Side-chain swaps in a minibinder designed against a BNR/Asp-box repeat protein

The target is a BNR/Asp-box repeat protein from Bacteroidales, possibly a single domain of it.

Target sequence: MPQLVTCGSEFLRINAQKNSIEYSSNGGRTWHNRFCMSSVGTFRDLLVMGADLFAATSKGLYWSRNGGATWVTRYNNSAVGEFQTLATDGAVLLAGTSKGLFASRNQGMTWERRR

Starting binder sequence: SNSMTPAERTMLRNHIRNRRREFRRMVRELLRNLREGGYSPERRRRKLAELLEEIEREREAIRMLEEFLRESERD

In silico complex, binder last:
């Protein structure tokens, strides 16, 4: 799953081996840990949406307003399956899940099936 | 509902295009830093291996999104 994004002036990445969020403020020359707690499950994808950051994880969709330093559950209902990949146009959020493709018009709070 | 709206298909297409463009930009910067960063050969090799893994994961994610797009469109 893609794990490298630009967020503000930083690169962010998922370190899959540590299951952590790392950041770089110098174009990837050095990386520093930003988040490394198992409480959110396994990170699978990151998505920047304006000032917000979303993470597809094994425990649901998580949201951060501070560049991934802290994460809050946005959606954890198994009805949509396991989140795998995310896409957006800035207003609508799409998620590829184990059960198909879903769309949200309210930043991940509720989801409608598209496939 | 079984399918994306035309607006959602256009959005997904644009997202994939923008995601590819931004990822390529980041990769170019990372490669430049690998070349110019003065790293030991071992450290450079390790950083390159990490970048190649990130590239492959990005390709897998894009492929998944493209698959949804292709299935939503008529041939």
């Amino acid at each position: 799953m893609p794990q490298l994004v630009t967020c503000g002036s930083e690169f962010l990445r998922i370190n899959a081996q540590k299951n952590s969020i790392e950041y770089s403020s110098n174009g990837g020359r050095t990386w520093h840990n930003r988040f490394c707690m198992s409480s959110v499950g396994t990170f699978r994808d990151l998505l920047v949406m304006g000032a917000d950051l979303f993470a597809a994880t094994s425990k649901g969709l998580y949201w951060s307003r501070n560049g991934g330093a802290t994460w809050v559950t946005r959606y954890n209902n198994s009805a949509v399956g396991e989140f795998q990949t995310l896409a957006t146009d800035g207003a609508v959020l799409l998620a590829g899940t184990s059960k198909g493709l879903f769309a949200s018009r309210n930043q991940g709070m509720t989801w409608e099936r598209r496939r | 509902s079984n399918s994306m709206t035309p607006a959602e298909r256009t959005m997904l297409r644009n997202h994939i295009r923008n995601r590819r463009r931004e990822f390529r930009r980041m990769v170019r910067e990372l490669l430049r830093n690998l070349r110019e960063g003065g790293y030991s050969p071992e450290r450079r090799r390790r950083k390159l291996a990490e970048l190649l893994e990130e590239i492959e994961r990005e390709r897998e994610a894009i492929r998944m999104l493209e698959e949804f797009l292709r299935e939503s469109e008529r041939d």

All structures and effects on binding described here are computed, and none has been measured.

The first mutant carries N2D, H15Y and E54H. In helix 1 of the binder, His15 packs on target Ala87 and hydrogen-bonds to the Thr88 backbone, while binder Asn2 and Glu54 only graze the target. The combination is predicted to strengthen binding and becomes the baseline. Tyr15 keeps target Ala87, reaches Leu47 and bonds to the Leu86 backbone instead, and His54 packs on target Arg13. Tyrosine's larger ring plausibly covers more nonpolar strand surface, though the swaps share the credit.

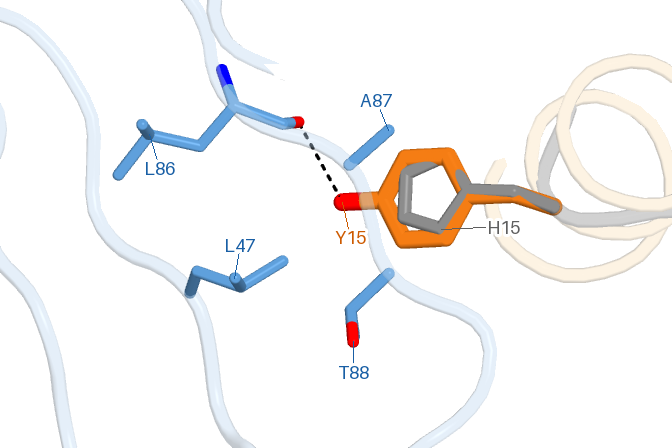
H15Y is shown with the old side chain in gray, the new one in orange, and target Leu47, Leu86, Ala87 and Thr88 in blue. The close-ups each come from a single predicted structure, whose polar contacts are dashed; the description keeps to bonds found in a majority of the models.

S1N, Y15P and E58K replace the binder tyrosine lying against target Leu47 and Ala87, along with two residues on the fringe of the interface. A large loss is predicted, and the complex cannot be modelled with confidence. Proline is the likeliest cause, since it removes the ring and lacks the backbone NH that a helix needs.

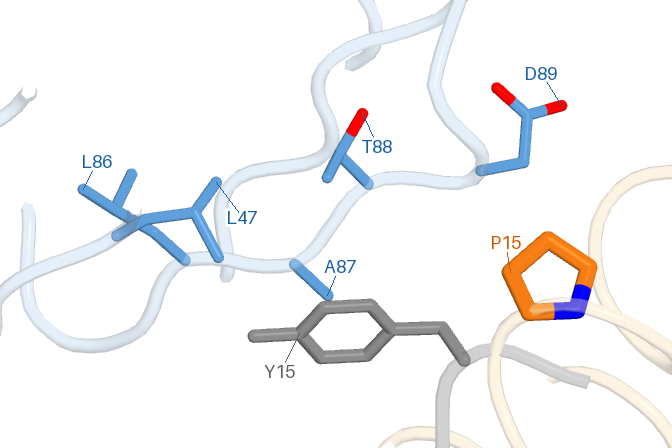
Y15P is shown with target Leu47, Leu86, Ala87 and Thr88.

The next mutant combines L12M, L30F, E50P and E53Q. Binder Leu12 rests on target Leu94, Leu30 on target Phe11 and Gly28, and Glu50 pairs with target Arg13, while Glu53 has little contact. It ranks far lower, with no reliable binding arrangement. Proline probably disrupts helix 2 while removing a salt bridge, and phenylalanine may also crowd position 30.

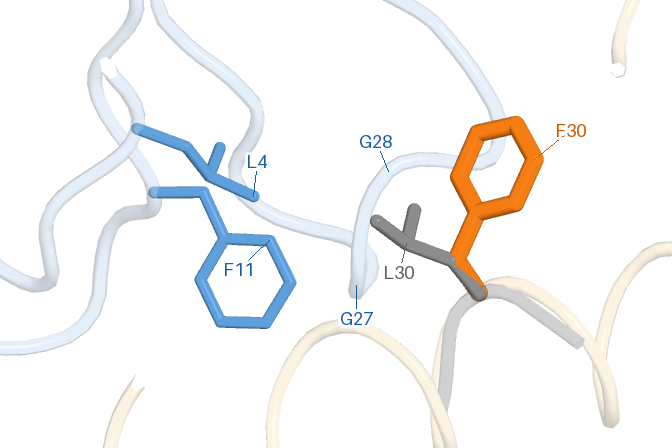
L30F, laid onto the baseline's pose, is shown with target Leu4, Phe11, Gly27 and Gly28.

L30A, R57P and L65P alter binder side chains that lie, respectively, on target Phe11 and Gly28, on Met1 and Pro2, and on Thr85. These swaps are expected to reduce affinity sharply, and the binder's placement becomes uncertain. Two prolines in helix 2 could explain this, so the cost of shortening Leu30 is unknown.

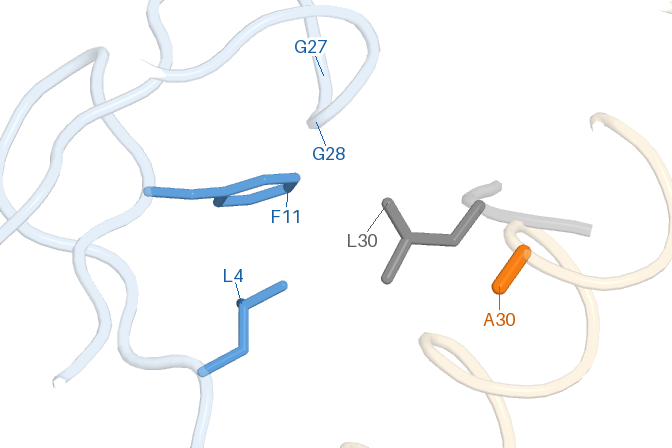
L30A is shown with target Leu4, Phe11, Gly27 and Gly28.

E29I, N33V, K47R and M64Q are tested together. Binder Glu29 and Asn33 meet the target loop at Gly27, with Asn33 also bonding to its Arg29, which binder Lys47 brushes. Binder Met64 packs on target Gln84 and Thr85. The result is a predicted gain, and all four swaps enter the baseline. Ile29 now packs on target Phe11, Val33 stays against target Arg29, and Gln64 hydrogen-bonds to target Gln84 and Thr85. Matching a nonpolar side chain to an aromatic ring, and an amide to polar partners, may outweigh Asn33's lost bonds and the like charges of binder Arg47 and target Arg13.

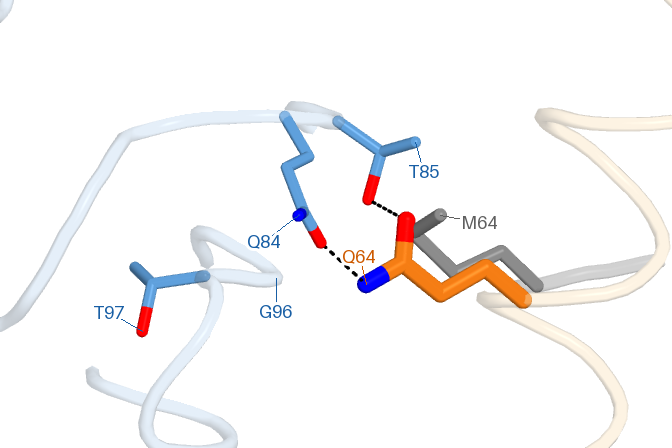
M64Q is shown with target Gln84, Thr85, Gly96 and Thr97.

In the mutant with L12F, Y39Q and R57I, the outgoing residues are binder Leu12 on target Leu94, Tyr39 bonded to the target Arg29 backbone, and Arg57 on target Gln3. The set is predicted to be very harmful. Phe12 spreads onto target Ala87, Thr88 and Val92, Gln39 has no lasting contact, and Ile57 meets target Met1. Binder Met4 loses target Leu101 and Arg114, and binder Glu8 no longer packs on the latter, suggesting that the bulky ring displaces the start of helix 1.

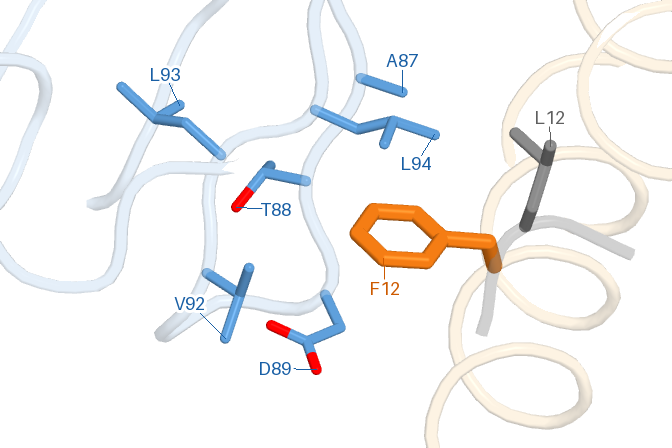
L12F is shown with target Ala87, Thr88, Val92 and Leu94.

M11Q, L30I and R47W affect both ends of the interface. Binder Met11 covers target Thr88, Asp89, Val92 and Leu94, Leu30 touches target Leu4, Phe11 and Gly28, and Arg47 sits near target Arg13. Predicted binding is much weaker. Gln11 retains only target Asp89, Ile30 loses target Gly28, and Trp47 packs on target Arg29. A polar amide probably suits the Val92 and Leu94 patch poorly, although the other swaps may contribute.

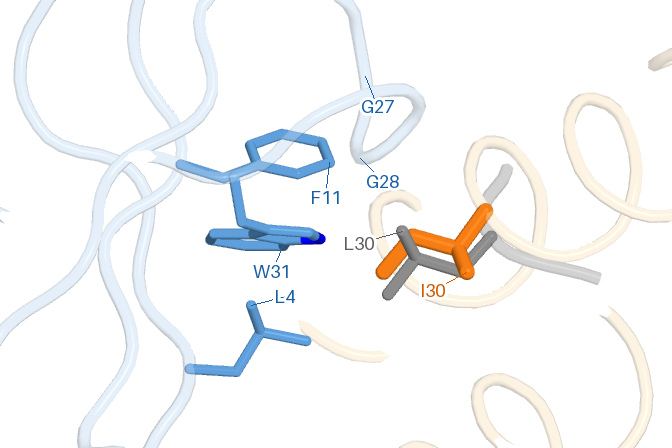
L30I is shown with target Leu4, Phe11, Gly27 and Gly28.

E58D, L65I and S72E all fall in helix 2, where binder Leu65 packs on target Thr85, Glu58 is marginal and Ser72 makes no consistent contact. This mutant ranks lower, even though Glu72 gains a salt bridge to target Arg115. Ile65 only skims target Thr85, and binder Gln64 loses its bond to target Gln84. Isoleucine branches close to the backbone and may lack leucine's reach here.

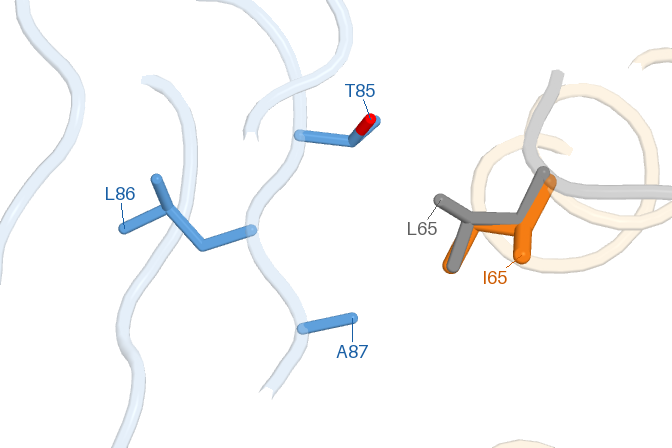
L65I is shown with target Thr85, Leu86 and Ala87.

Next come R9I, M26I and Y39F. Binder Arg9 has no stable partner, Met26 packs on target Leu4, Val5 and Phe11, and Tyr39 bonds to the target Arg29 backbone. The swaps are expected to enhance affinity and are carried forward. Ile26 keeps methionine's partners, Ile9 stays clear of the target, and Phe39 gives up the hydrogen bond. Binder Arg47 now bonds to that backbone and moves away from target Arg13. Relief of this repulsion may help, as may a less flexible side chain at 26.

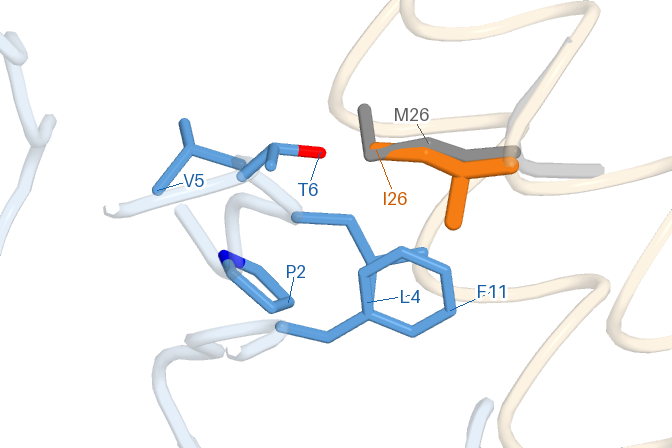
M26I is shown with target Leu4, Val5 and Phe11.

M11K, Y15L and V33H replace binder Met11 on the target's Val92 and Leu94 patch, Tyr15 on its Leu47, Leu86 and Ala87, and Val33 on its Arg29. The outcome is a predicted loss. Lys11 forms a salt bridge with target Asp89 but leaves the patch, Leu15 shifts to target Thr88, Asp89 and Leu94, and His33 bonds to the target Gly27 backbone. The new polar contacts apparently do not repay the lost packing and tyrosine hydrogen bond.

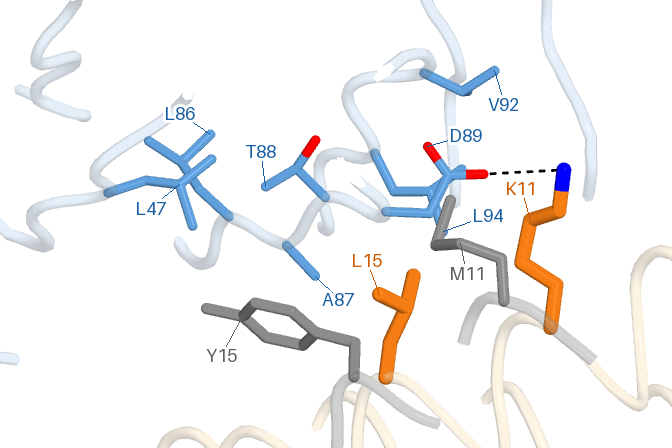
Y15L and M11K are shown with target Leu47, Leu86, Ala87, Asp89, Val92 and Leu94.

Y15M, F23L and R25A remove binder Tyr15 from its site beside target Leu86, Phe23 from target Leu4, and the Arg25 hydrogen bond to target Thr6. The mutant ranks far lower, and the binder shifts on the target. Met15 lies between target Thr85 and Leu101 with no backbone bond, Leu23 loses contact, and Ala25 meets target Met1. The two aromatic rings may help hold helix 1 in register.

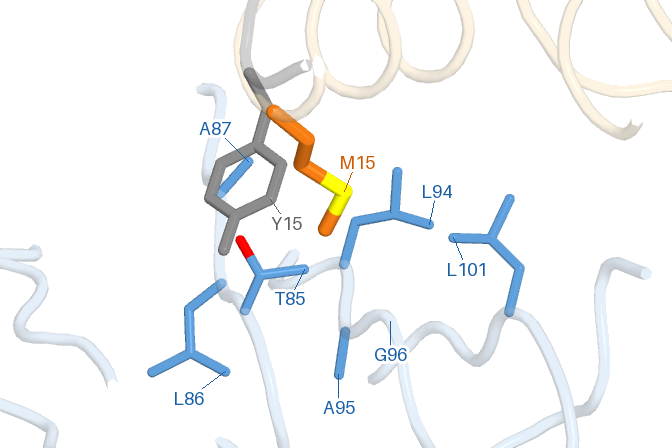
Y15M, with the old binder laid onto the new pose, is shown with target Thr85, Leu86, Ala87, Leu94 and Leu101.

Another mutant carries S3D, E22K, I26W and E71Q. Binder Ser3 grazes target Arg114, Glu22 bonds to target Thr6, Ile26 packs around target Val5, and Glu71 pairs with target Arg115. Together the swaps are predicted to weaken binding. Asp3 takes over the salt bridge from position 71, but binder Lys22 and Arg25 both lack bonds to target Thr6. Trp26 keeps isoleucine's partners, yet its bulk may be what moves binder Ile29 off target Phe11.

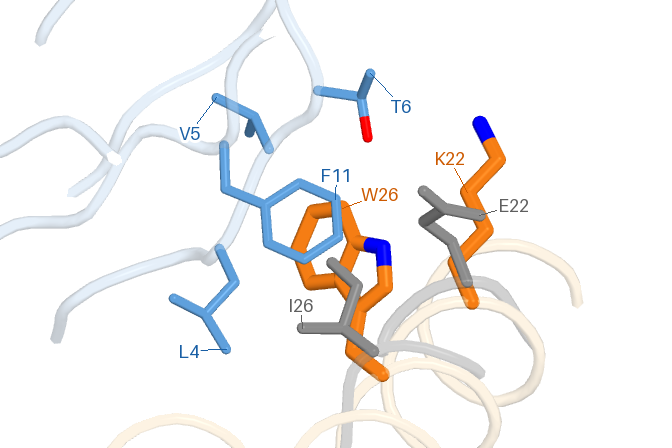
I26W and E22K are shown with target Leu4, Val5, Thr6 and Phe11.

S3Q, G37W, H54Y and E71W again change binder Ser3 and the Glu71 salt bridge. They also replace Gly37, whose backbone bonds to target Arg29, and His54, which packs on target Pro2, Leu4 and Arg13. This set is predicted to be harmful. Gln3 remains peripheral, Trp37 loses contact, Tyr54 keeps only target Leu4, and Trp71 makes a backbone bond to target Arg115 without the charge pairing. Binder Phe23, Ile26 and Leu30 each lose some packing, so the larger side chains may unsettle helix 1.

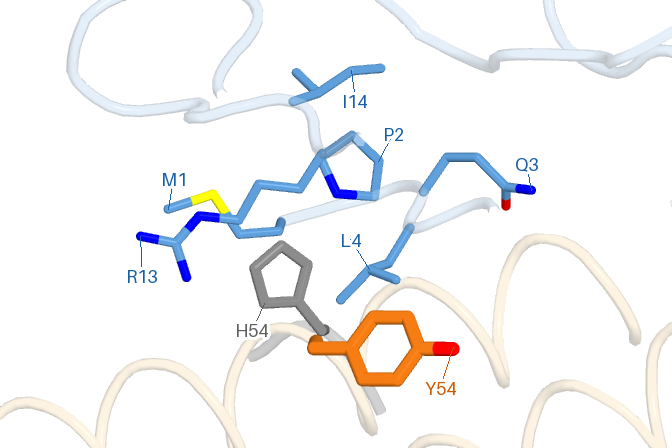
H54Y is shown with target Pro2, Gln3, Leu4 and Arg13.

L34I, E56R and E67R change binder residues with no persistent target contact. They are predicted to be harmless but bring no gain, so the baseline stands. The replacements also stay off the target, which probably explains why even two charge reversals are tolerated.

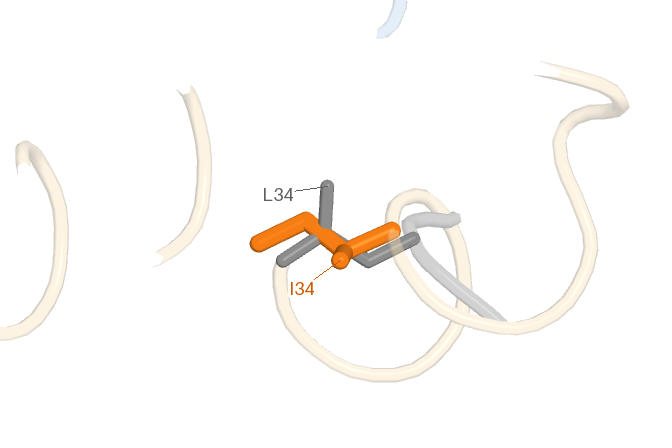
L34I is shown, with no target residue close enough to draw.

With R25A, A61L and S72G, the binder changes Arg25, bonded to target Thr6, and Ala61 and Ser72, which make only glancing contacts. Predicted affinity is about the same, and the swaps are not kept. Ala25 and Gly72 have no partners, and Leu61 merely brushes the target around Asp45 and Thr85. The Arg25 bond therefore seems dispensable, which points to Y15M or F23L in the earlier mutant containing R25A.

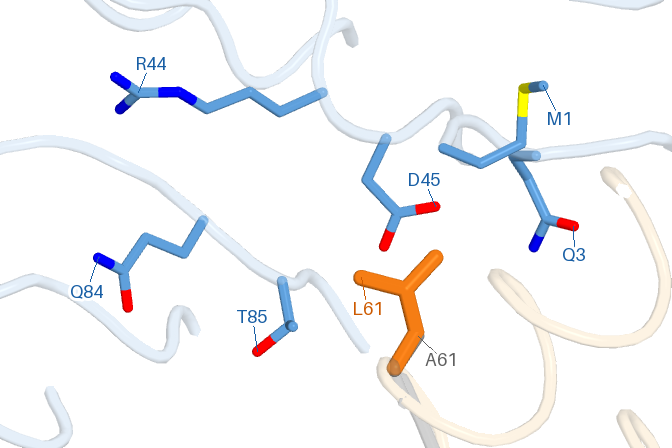
A61L is shown with target Arg44, Asp45, Gln84 and Thr85.

R25P, R47K and E58Q revisit binder Arg25 at target Thr6, Arg47 at the target Arg29 backbone, and Glu58 near target Gln3. The mutant ranks lower. Lys47 preserves the backbone bond and Gln58 stays marginal, but Pro25 makes no contact, and binder Glu22 also loses target Thr6. Since alanine was tolerated at 25, helix distortion by proline is a likelier cause than the missing arginine.

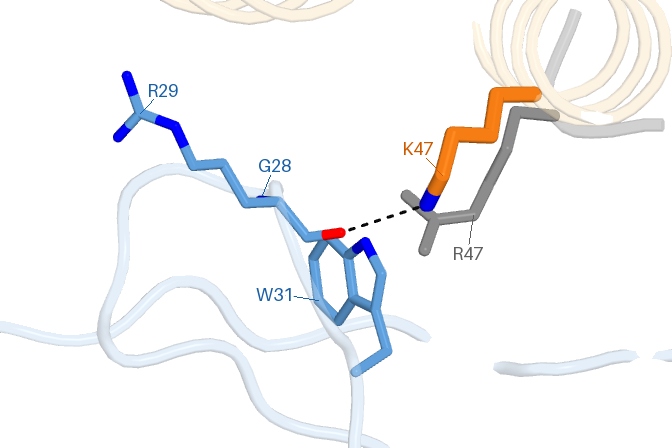
R47K is shown with target Gly28, Arg29 and Trp31.

S3L, M4Y, R19H and F68M are combined next. Beside the peripheral Ser3, binder Met4 packs on target Leu101 and Arg114. Binder Arg19 bonds to target Gln3 and pairs with Asp45, and Phe68 lies on target Gly96, Gly100 and Leu101. A severe loss is predicted, with no trustworthy model of the complex. Histidine is shorter than arginine and mostly neutral, and methionine lacks a flat ring to lay over glycines, but no single cause can be assigned.

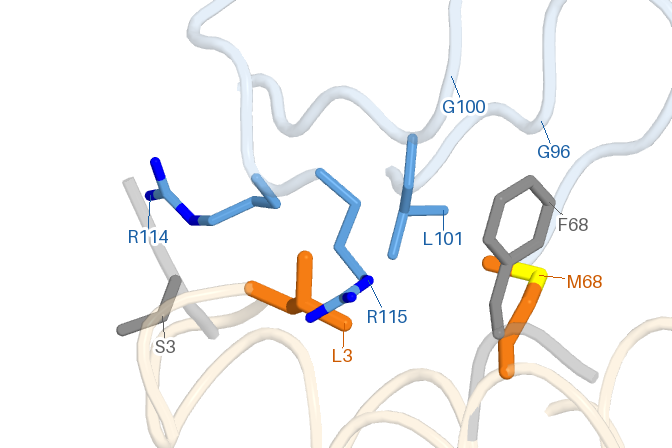
F68M and S3L, laid onto the baseline's pose, are shown with target Gly96, Gly100, Leu101, Arg114 and Arg115.

The best design carries N2D, R9I, H15Y, M26I, E29I, N33V, Y39F, K47R, E54H and M64Q. It ranks far higher than the start, and its interface is predicted with confidence.

Final binder sequence: SDSMTPAEITMLRNYIRNRRREFRRIVRILLRVLREGGFSPERRRRRLAELLEHIEREREAIRQLEEFLRESERD

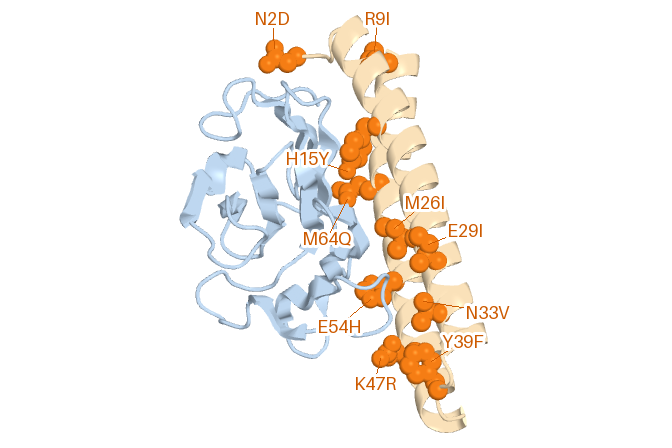
The final complex is shown with the target in pale blue, the binder in pale orange, and side chains that differ from the start as orange spheres.

Because every mutant combines swaps, preferences at single positions remain inferences. The predictions favor nonpolar cover for two target patches: binder Met11 and Leu12 around target Leu94, and binder Phe23, Ile26, Ile29 and Leu30 over target Leu4 and Phe11. Between these, they favor tyrosine at 15, which both packs and bonds to the target backbone. Binder Met4 and Phe68 cover target Leu101, while His54 and Leu65 add packing from helix 2.

At polar sites the predictions favor complementary partners: binder Arg19 for target Asp45, Gln64 for target Gln84 and Thr85, and Glu22 for target Thr6. Binder glutamates at 8, 50 and 71 meet target Arg114, Arg13 and Arg115, respectively, and binder Arg47 bonds to the target Arg29 backbone. Binder positions 25, 34, 56, 61, 67 and 72 appear more forgiving. The predictions argue against proline in either helix, polar residues at 11, loss of the ring at 15, and bulkier aromatics at 12, 26 or 54, even when such swaps add new contacts.